# Fitting a nanobody to a putative pterin-4-alpha-carbinolamine dehydratase

The nanobody covers a mostly helical surface of its target, a putative bacterial pterin-4-alpha-carbinolamine dehydratase. This surface mixes nonpolar, polar and charged side chains, a few of them from neighbouring loops.

Target sequence: MLLTEDKIKSALLQLNNWKLLDNRIEKKFVFTDFLESIQFINAVATIAETMQHHPEWSNVYNKVTVTLTTHDAGGITQKDITLAEKMDEIENSI

Starting nanobody: QVQLQESGGGLVQAGSSLRLACAATGSIVSDHNMGWYRQAPGKQRGMVAIIKITGRIEYADSVKGRFTISRDNAKNTVYLQMNSLKPEDTATYYCHAKQLLVIGDRIIIREYWGQGTQVTVSS

Folding the sequences together gives this model.
């Protein structure tokens, strides 16, 4: 179920440095080194597979760029917000 | 049940060295971020050195070049070699262990602290 723009903006206030870009949310994570970025990716991968909701992402050295959207819905759903919250929690714990 | 026990503190003169040890119960040193923190009277507890499960080592700026953290997985022990000690290094030093676990979609953080060992550096 698509979230309204008001709900998305409210959710972004609770998230750490995520941006709304058209029908997706995006964040660039920066870690100390490559192995920390891989640690992040591996932890998120377990969560994403359990949720059956997977990010679009790329990794260059210590940077992981993440884009979240729900393709079947054509926009942002609660699944996108929930995964973003999990990613922020992992970032703070590494 | 994880327990951390610090040792090696004491009263020393400025310029001296000390080696702290943190012995852990169980085989946890290899799969936890291990660290040393310190707290002086009237101050907040602050990071001194961390050795992460990835092998990455971080130091507070105030101790870089003087302190060295290391671990011995076979002995389940983490060390802090403190050289060129200064009066401002006077504090209680605490061992810290932190583990991030992901089970399904659940994130679990487990943290453990030792009871601390006193380091006093006189001028």
């Amino acid at each position: 179920m698509l979230l309204t723009e008001d709900k998305i903006k409210s959710a972004l206030l609770q998230l750490n440095n995520w941006k709304l870009l058209d029908n997706r949310i995006e964040k660039k994570f920066v870690f100390t080194d490559f192995l920390e970025s891989i640690q992040f990716i591996n932890a998120v991968a377990t969560i994403a597979e359990t949720m059956q909701h997977h990010p679009e992402w790329s990794n260059v050295y210590n940077k992981v760029t993440v884009t979240l959207t729900t393709h079947d819905a054509g926009g942002i759903t609660q699944k996108d917000i929930t995964l973003a919250e999990k990613m922020d929690e992992i970032e703070n714990s590494i | 049940q994880v327990q951390l026990q610090e040792s090696g503190g004491g009263l020393v003169q400025a310029g001296s060295s000390l080696r702290l040890a943190c012995a852990a119960t169980g085989s946890i040193v290899s799969d936890h971020n291990m660290g040393w923190y310190r707290q002086a009277p009237g101050k907040q507890r602050g990071m001194v050195a961390i050795i992460k499960i990835t092998g990455r080592i971080e130091y507070a700026d105030s101790v870089k070049g003087r302190f060295t953290i290391s671990r011995d997985n076979a002995k389940n022990t983490v060390y802090l070699q403190m050289n060129s000690l200064k009066p401002e290094d006077t504090a209680t030093y605490y061992c810290h262990a932190k583990q991030l676990l992901v089970i399904g979609d659940r994130i679990i953080i487990r943290e453990y602290w030792g009871q601390g060992t006193q380091v006093t550096v006189s001028s």

All structures and binding outcomes here are computed predictions, not measurements. Residues are numbered sequentially along each chain, not by an antibody scheme, and every substitution is in the binder.

## Round 1

In the binder, CDR2's Lys52 forms a salt bridge with target Glu36, while CDR3's Lys98 and Ile109 rest against target Ser93. Would ordering K52G, K98R and I109S be expected to give me a better binder than I have now?

No, the prediction is a far worse one, so the starting design stays. Arg98 hydrogen-bonds to the backbone of target Ser93, but Gly52 and Ser109 lose steady contact. Those losses probably matter, even though binder Arg56 takes over the salt bridge.

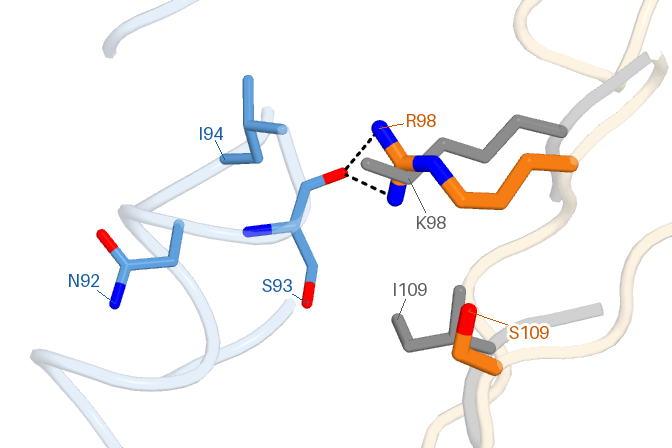
K98R and I109S beside target Asn92, Ser93 and Ile94, with old side chains gray, new ones orange and target residues blue. In every panel, a dashed line is a polar contact in that particular model; the text counts only contacts that most of the models share.

## Round 2

Binder Asp105, in CDR3, touches target Thr50 and makes a backbone hydrogen bond to target Lys86. Where is the D105M variant predicted to land relative to the best design so far?

On par, and the starting design is kept. Methionine preserves both interactions and also lies against target Ile47, Met51 and Lys86. Binder Ile107 loses target Ile47, however, so one contact may simply replace another.

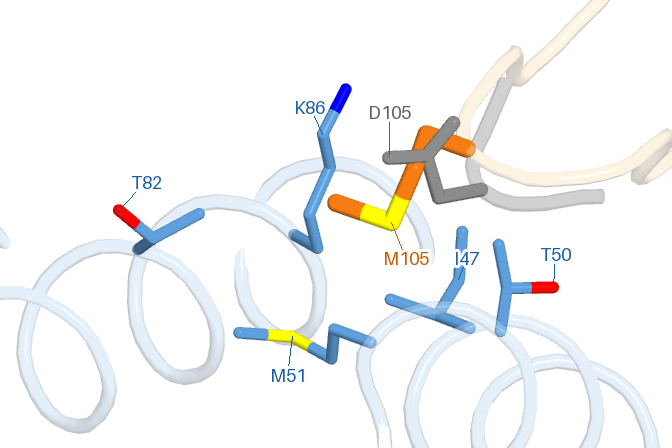
D105M with target Ile47, Thr50, Met51 and Lys86.

## Round 3

Binder Ile28 in CDR1 and Gln99 in CDR3 have no lasting target contact, while binder Leu100 touches target Ser93. Do I28S, Q99L and L100F make this a better predicted binder?

Yes, they do, and all three are carried forward. Phe100 reaches target Ala43, Ile90 and Ile94 as well as Ser93. A broad ring covering this largely nonpolar patch is the likeliest explanation, though the other substitutions may contribute.

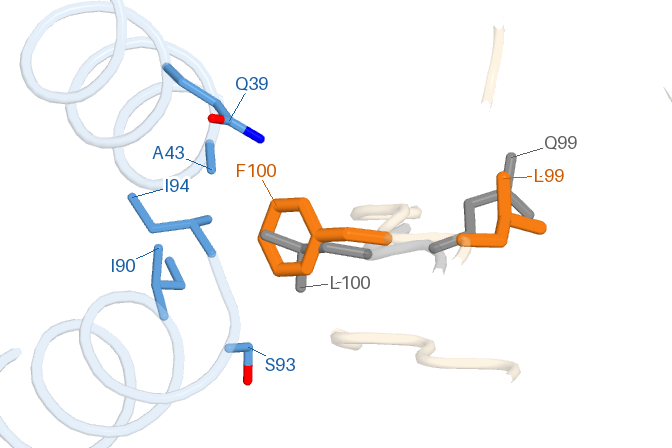
L100F and Q99L with target Ala43, Ile90, Ser93 and Ile94.

## Round 4

Binder Ile53, in CDR2, grazes target Gln39, and CDR3's Gly104 makes a backbone hydrogen bond to target Thr50. Should I expect a better binder if I order I53R with G104A?

No, a worse one is predicted, and neither is kept. Both contacts persist, so they do not explain the drop. Glycine may allow a loop shape that alanine strains, or the added charge may be unfavorable.

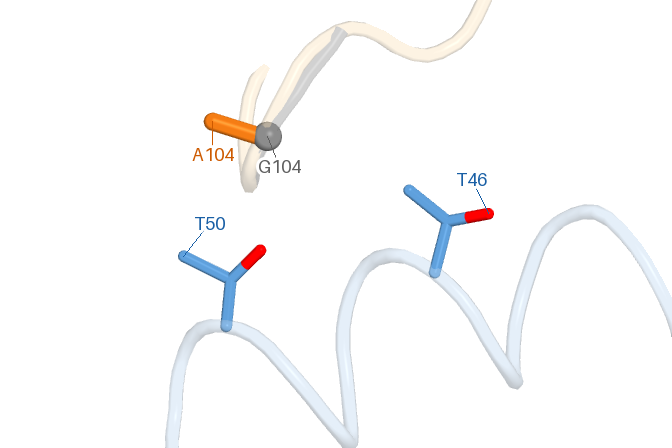
G104A with target Thr46 and Thr50.

## Round 5

Binder Gly104 bonds to target Thr50, and CDR3's Ile107 sits against target Ile47, Lys86, Glu89 and Ile90. Where do G104T and I107P put the design relative to the best so far?

Far below it in predicted binding, so both are dropped. The variant has no reliable placement on the target from which to read contacts. Proline restricts the backbone and threonine lacks glycine's freedom, so either could distort CDR3.

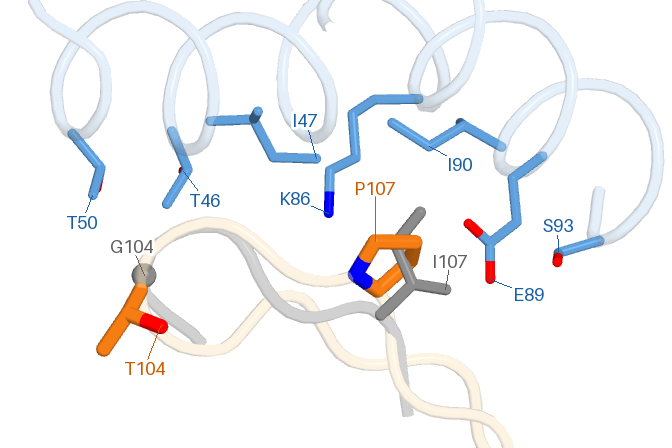
I107P and G104T with target Ile47, Thr50, Lys86, Glu89 and Ile90.

## Round 6

CDR3's Val102 lies against target Ala43, Thr46 and Ile47, next to the patch under binder Ile107. Do V102L and I107R improve predicted binding?

No, they make it far worse and are discarded. How this variant would sit is uncertain. Arginine may bring charge onto the target's isoleucines, and leucine may fit poorly in valine's place.

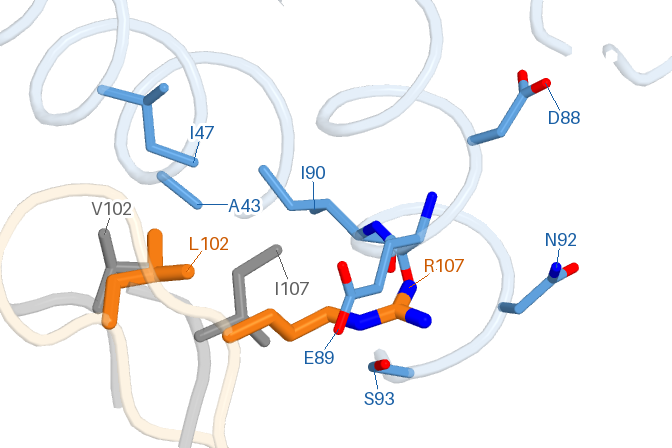
I107R and V102L, laid onto the earlier design's pose, with target Ala43, Ile47, Glu89 and Ile90.

## Round 7

Binder Ile53 skims target Gln39, binder Val102 covers target Ala43, Thr46 and Ile47, and binder Asp105 meets target Thr50 and Lys86. Would ordering I53Y, V102A and D105E get me a better predicted binder?

No, a far worse one, and none is retained. No dependable bound arrangement emerges. Shrinking valine plausibly removes useful nonpolar contact, but its effect cannot be separated from the others.

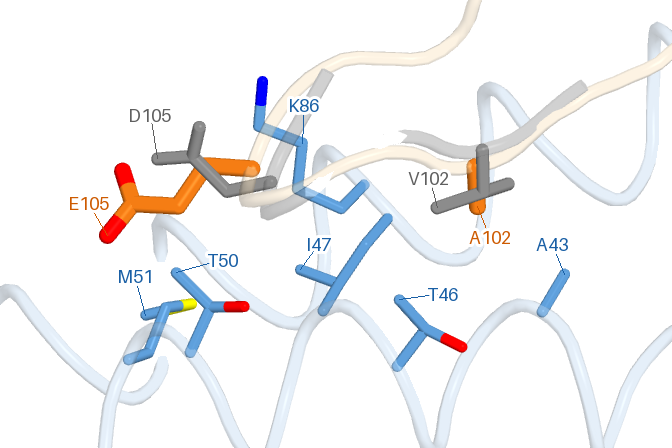
D105E and V102A with target Ala43, Thr46, Ile47, Thr50 and Lys86.

## Round 8

Binder Asp105 still meets target Thr50 and Lys86, while its CDR3 neighbour Arg106 has no stable target partner. Where does a variant with D105M and R106D land against the best design so far?

Above it, by prediction, and both are carried forward. Met105 keeps the backbone bond and spreads over target Ile47, Thr50, Met51 and Lys86. Binder Asp106 brushes target Ile47, which binder Ile107 releases. Flexible, nonpolar methionine suits this patch, yet alone it made no clear difference in round 2. The gain may therefore depend on the charge reversal at 106 or on the substitutions from round 3.

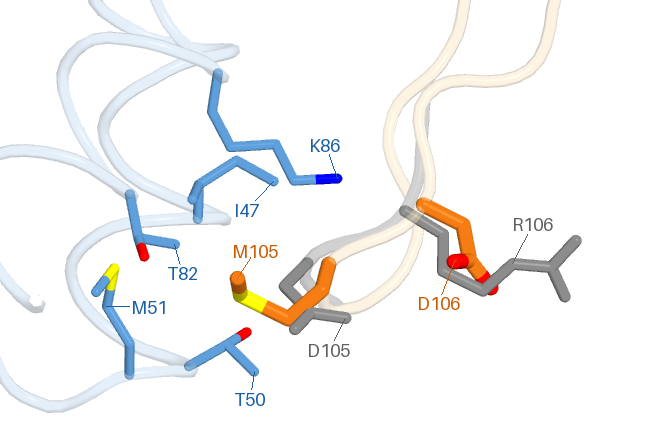
D105M and R106D with target Ile47, Thr50, Met51 and Lys86.

## Round 9

Binder Lys52 pairs with target Glu36, and binder Gly104 bonds to target Thr50. Are K52T and G104I predicted to make a better binder?

No, a far worse one, so both are set aside. Thr52 only grazes target Glu36, which pairs with binder Arg56 instead. Ile104 loses the hydrogen bond and merely skims target Thr46, Ile47 and Thr50. Either lost polar interaction could account for the fall.

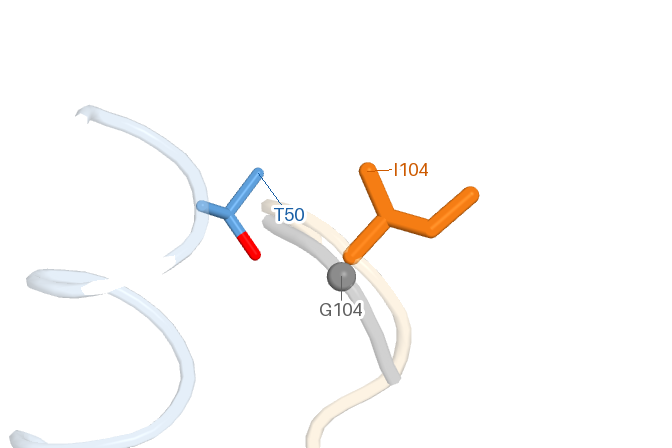
G104I with target Thr50.

## Round 10

In the best design so far, binder Lys98 hydrogen-bonds to the backbone of target Ser93. Would ordering K98R be expected to give me a better binder?

Yes, a better one is predicted, and Arg98 is carried forward. It makes the same bond, so the contacts do not explain the gain, though arginine's broad, flat tip may offer better bonding geometry. This result suggests that the other substitutions caused the drop in round 1.

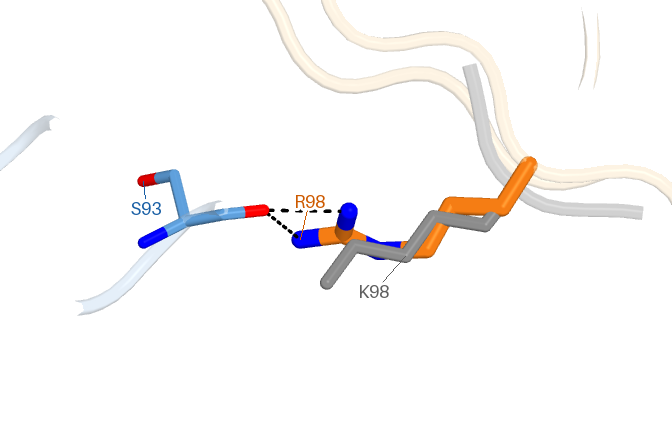
K98R with target Ser93.

## Round 11

CDR2's Arg56 touches target Thr32 and forms a salt bridge with target Asp33. Binder Phe100 and Val102 cover the patches that meet at target Ala43. Where do R56H, F100I and V102I land relative to the best design so far?

Below it in predicted binding, and none is kept. His56 retains target Thr32 but loses the salt bridge, while Ile100 gives up target Ala43 and Ile90. Ile102 keeps valine's contacts, making the other two substitutions the likelier causes.

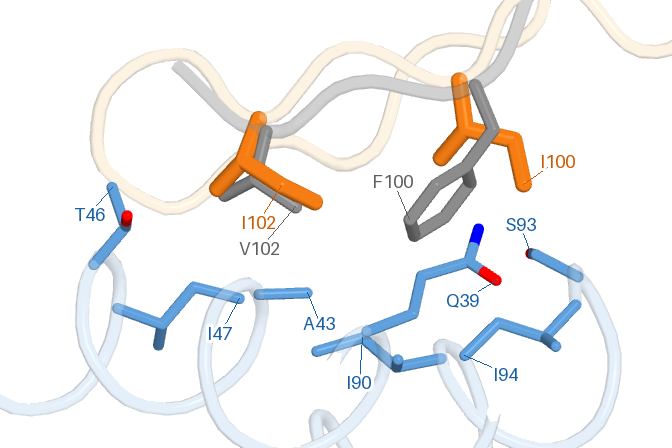
F100I and V102I with target Ala43, Thr46, Ile47, Ile90 and Ile94.

## Round 12

Binder Arg56 pairs with target Asp33, binder Arg98 bonds to target Ser93, and binder Phe100 covers the adjoining nonpolar patch. Do R56G, R98F and F100R strengthen modelled binding?

No, they weaken it greatly and are dropped. Gly56 loses steady contact, Phe98 leans on target Ser93, and Arg100 hydrogen-bonds to that serine but abandons the nonpolar patch. Binder Gly104 also loses its bond. The new hydrogen bonds apparently cannot repay these losses.

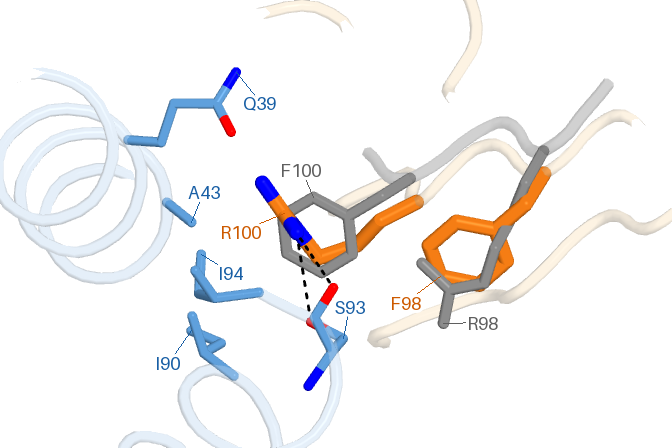
F100R and R98F with target Ala43, Ile90, Ser93 and Ile94.

## Round 13

Binder Phe100 covers target Ala43, Ile90, Ser93 and Ile94, and binder Met105 covers target Ile47, Thr50, Met51 and Lys86. Should I expect a better binder from ordering F100L and M105D?

No, a far worse one is predicted, so Phe100 and Met105 stay. Leu100 reaches only target Ser93, and Asp105 keeps only target Thr50 and the backbone bond. Binder Ile107 picks up target Ile47 and Lys86, but that seems too little to offset the reduced cover on both patches.

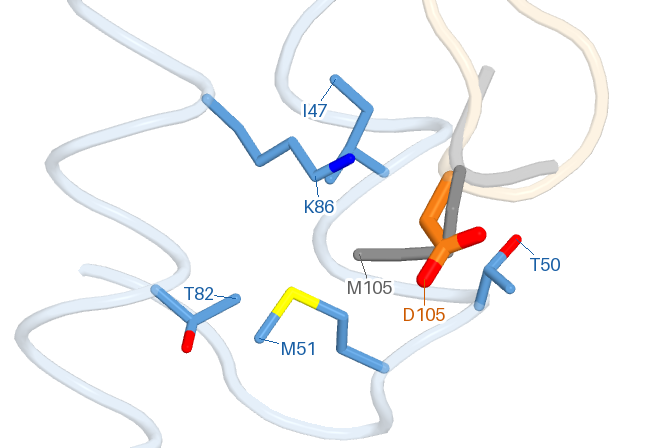
M105D with target Ile47, Thr50, Met51 and Lys86.

## Round 14

Binder Phe100 lies on its nonpolar patch, binder Gly104 bonds to target Thr50, and binder Ile109 now just brushes target Ser93. Where does a variant with F100N, G104Q and I109N fall relative to the best design so far?

Far below it, by prediction, and it is discarded. Asn100 holds only target Ser93, bonding to its backbone while binder Arg98 loses that bond. Gln104 loses the bond to target Thr50, and Asn109 remains marginal. The changes at 100 and 104 are the likelier causes.

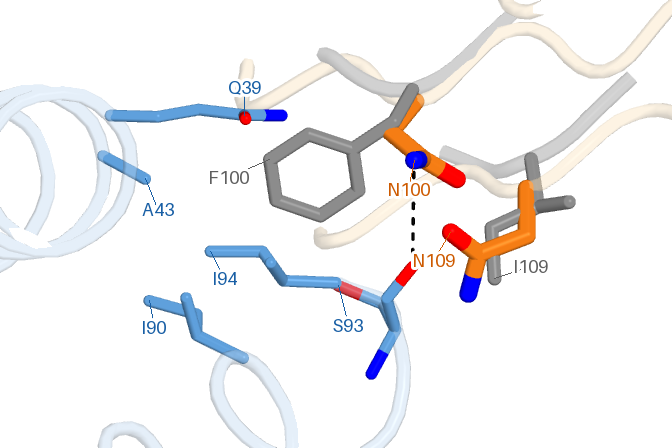
F100N and I109N with target Ala43, Ile90, Ser93 and Ile94.

## Round 15

Binder Arg56 engages target Thr32 and Asp33, and binder Arg98 bonds to the backbone of target Ser93. Do R56W and R98G make a better predicted binder?

No, a far worse one, and both arginines stay. Trp56 touches target Thr32 but cannot form a salt bridge, and Gly98 has no lasting contact. Losing both polar links probably explains the fall, in unknown shares.

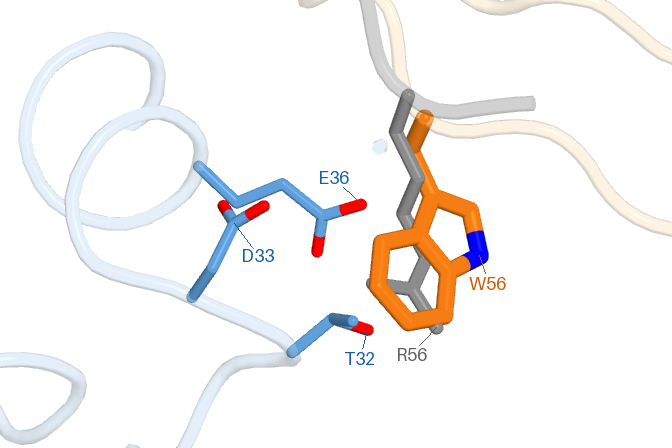
R56W with target Thr32, Asp33 and Glu36.

## Round 16

Binder Arg98 bonds to target Ser93, while binder Phe100 spans target Ala43, Ile90, Ser93 and Ile94. Would ordering R98K and F100L be expected to improve on what I have?

No, a worse binder is predicted, and neither is adopted. Lys98 keeps the bond, but Leu100 only skims target Gln39, Ser93 and Ile94. Undoing round 10 probably costs something, and removing the ring may add to it.

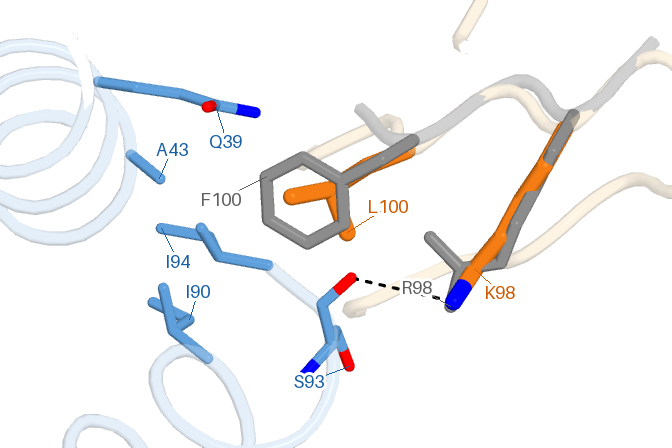
F100L and R98K with target Gln39, Ala43, Ile90, Ser93 and Ile94.

## The resulting design

The best design overall comes from round 10 and carries I28S, K98R, Q99L, L100F, D105M and R106D. It is predicted to bind far better than the start, and its interface is modelled with confidence.

Final nanobody: QVQLQESGGGLVQAGSSLRLACAATGSSVSDHNMGWYRQAPGKQRGMVAIIKITGRIEYADSVKGRFTISRDNAKNTVYLQMNSLKPEDTATYYCHARLFLVIGMDIIIREYWGQGTQVTVSS

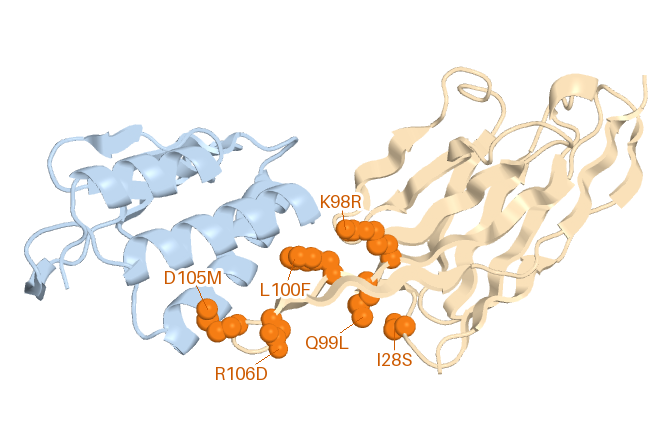
The whole final complex, with the target pale blue, the binder pale orange and side chains that differ from the start as orange spheres.

## What this target wants from a binder

The predictions favor nonpolar cover from CDR3: an aromatic ring at binder position 100 over target Ala43, Ile90 and Ile94, and methionine at 105, alongside Asp106, over target Ile47 and Met51. Binder Val102 and Ile107 complete this cover.

They also favor positive CDR2 side chains facing the target's acids, with binder Lys52 at target Glu36 and binder Arg56 at target Asp33. Binder Gly104 bonds to target Thr50, and binder Arg98, the only gain isolated by a single substitution, bonds to the backbone of target Ser93.

Predicted binding falls in variants that replace binder Gly104, remove the positive charges at 52, 56 or 98, trade the ring at 100 for an aliphatic or polar side chain, resize Val102, or put proline or arginine at 107. Each of these comes with other substitutions, so they are changes to be wary of, with individual costs unknown.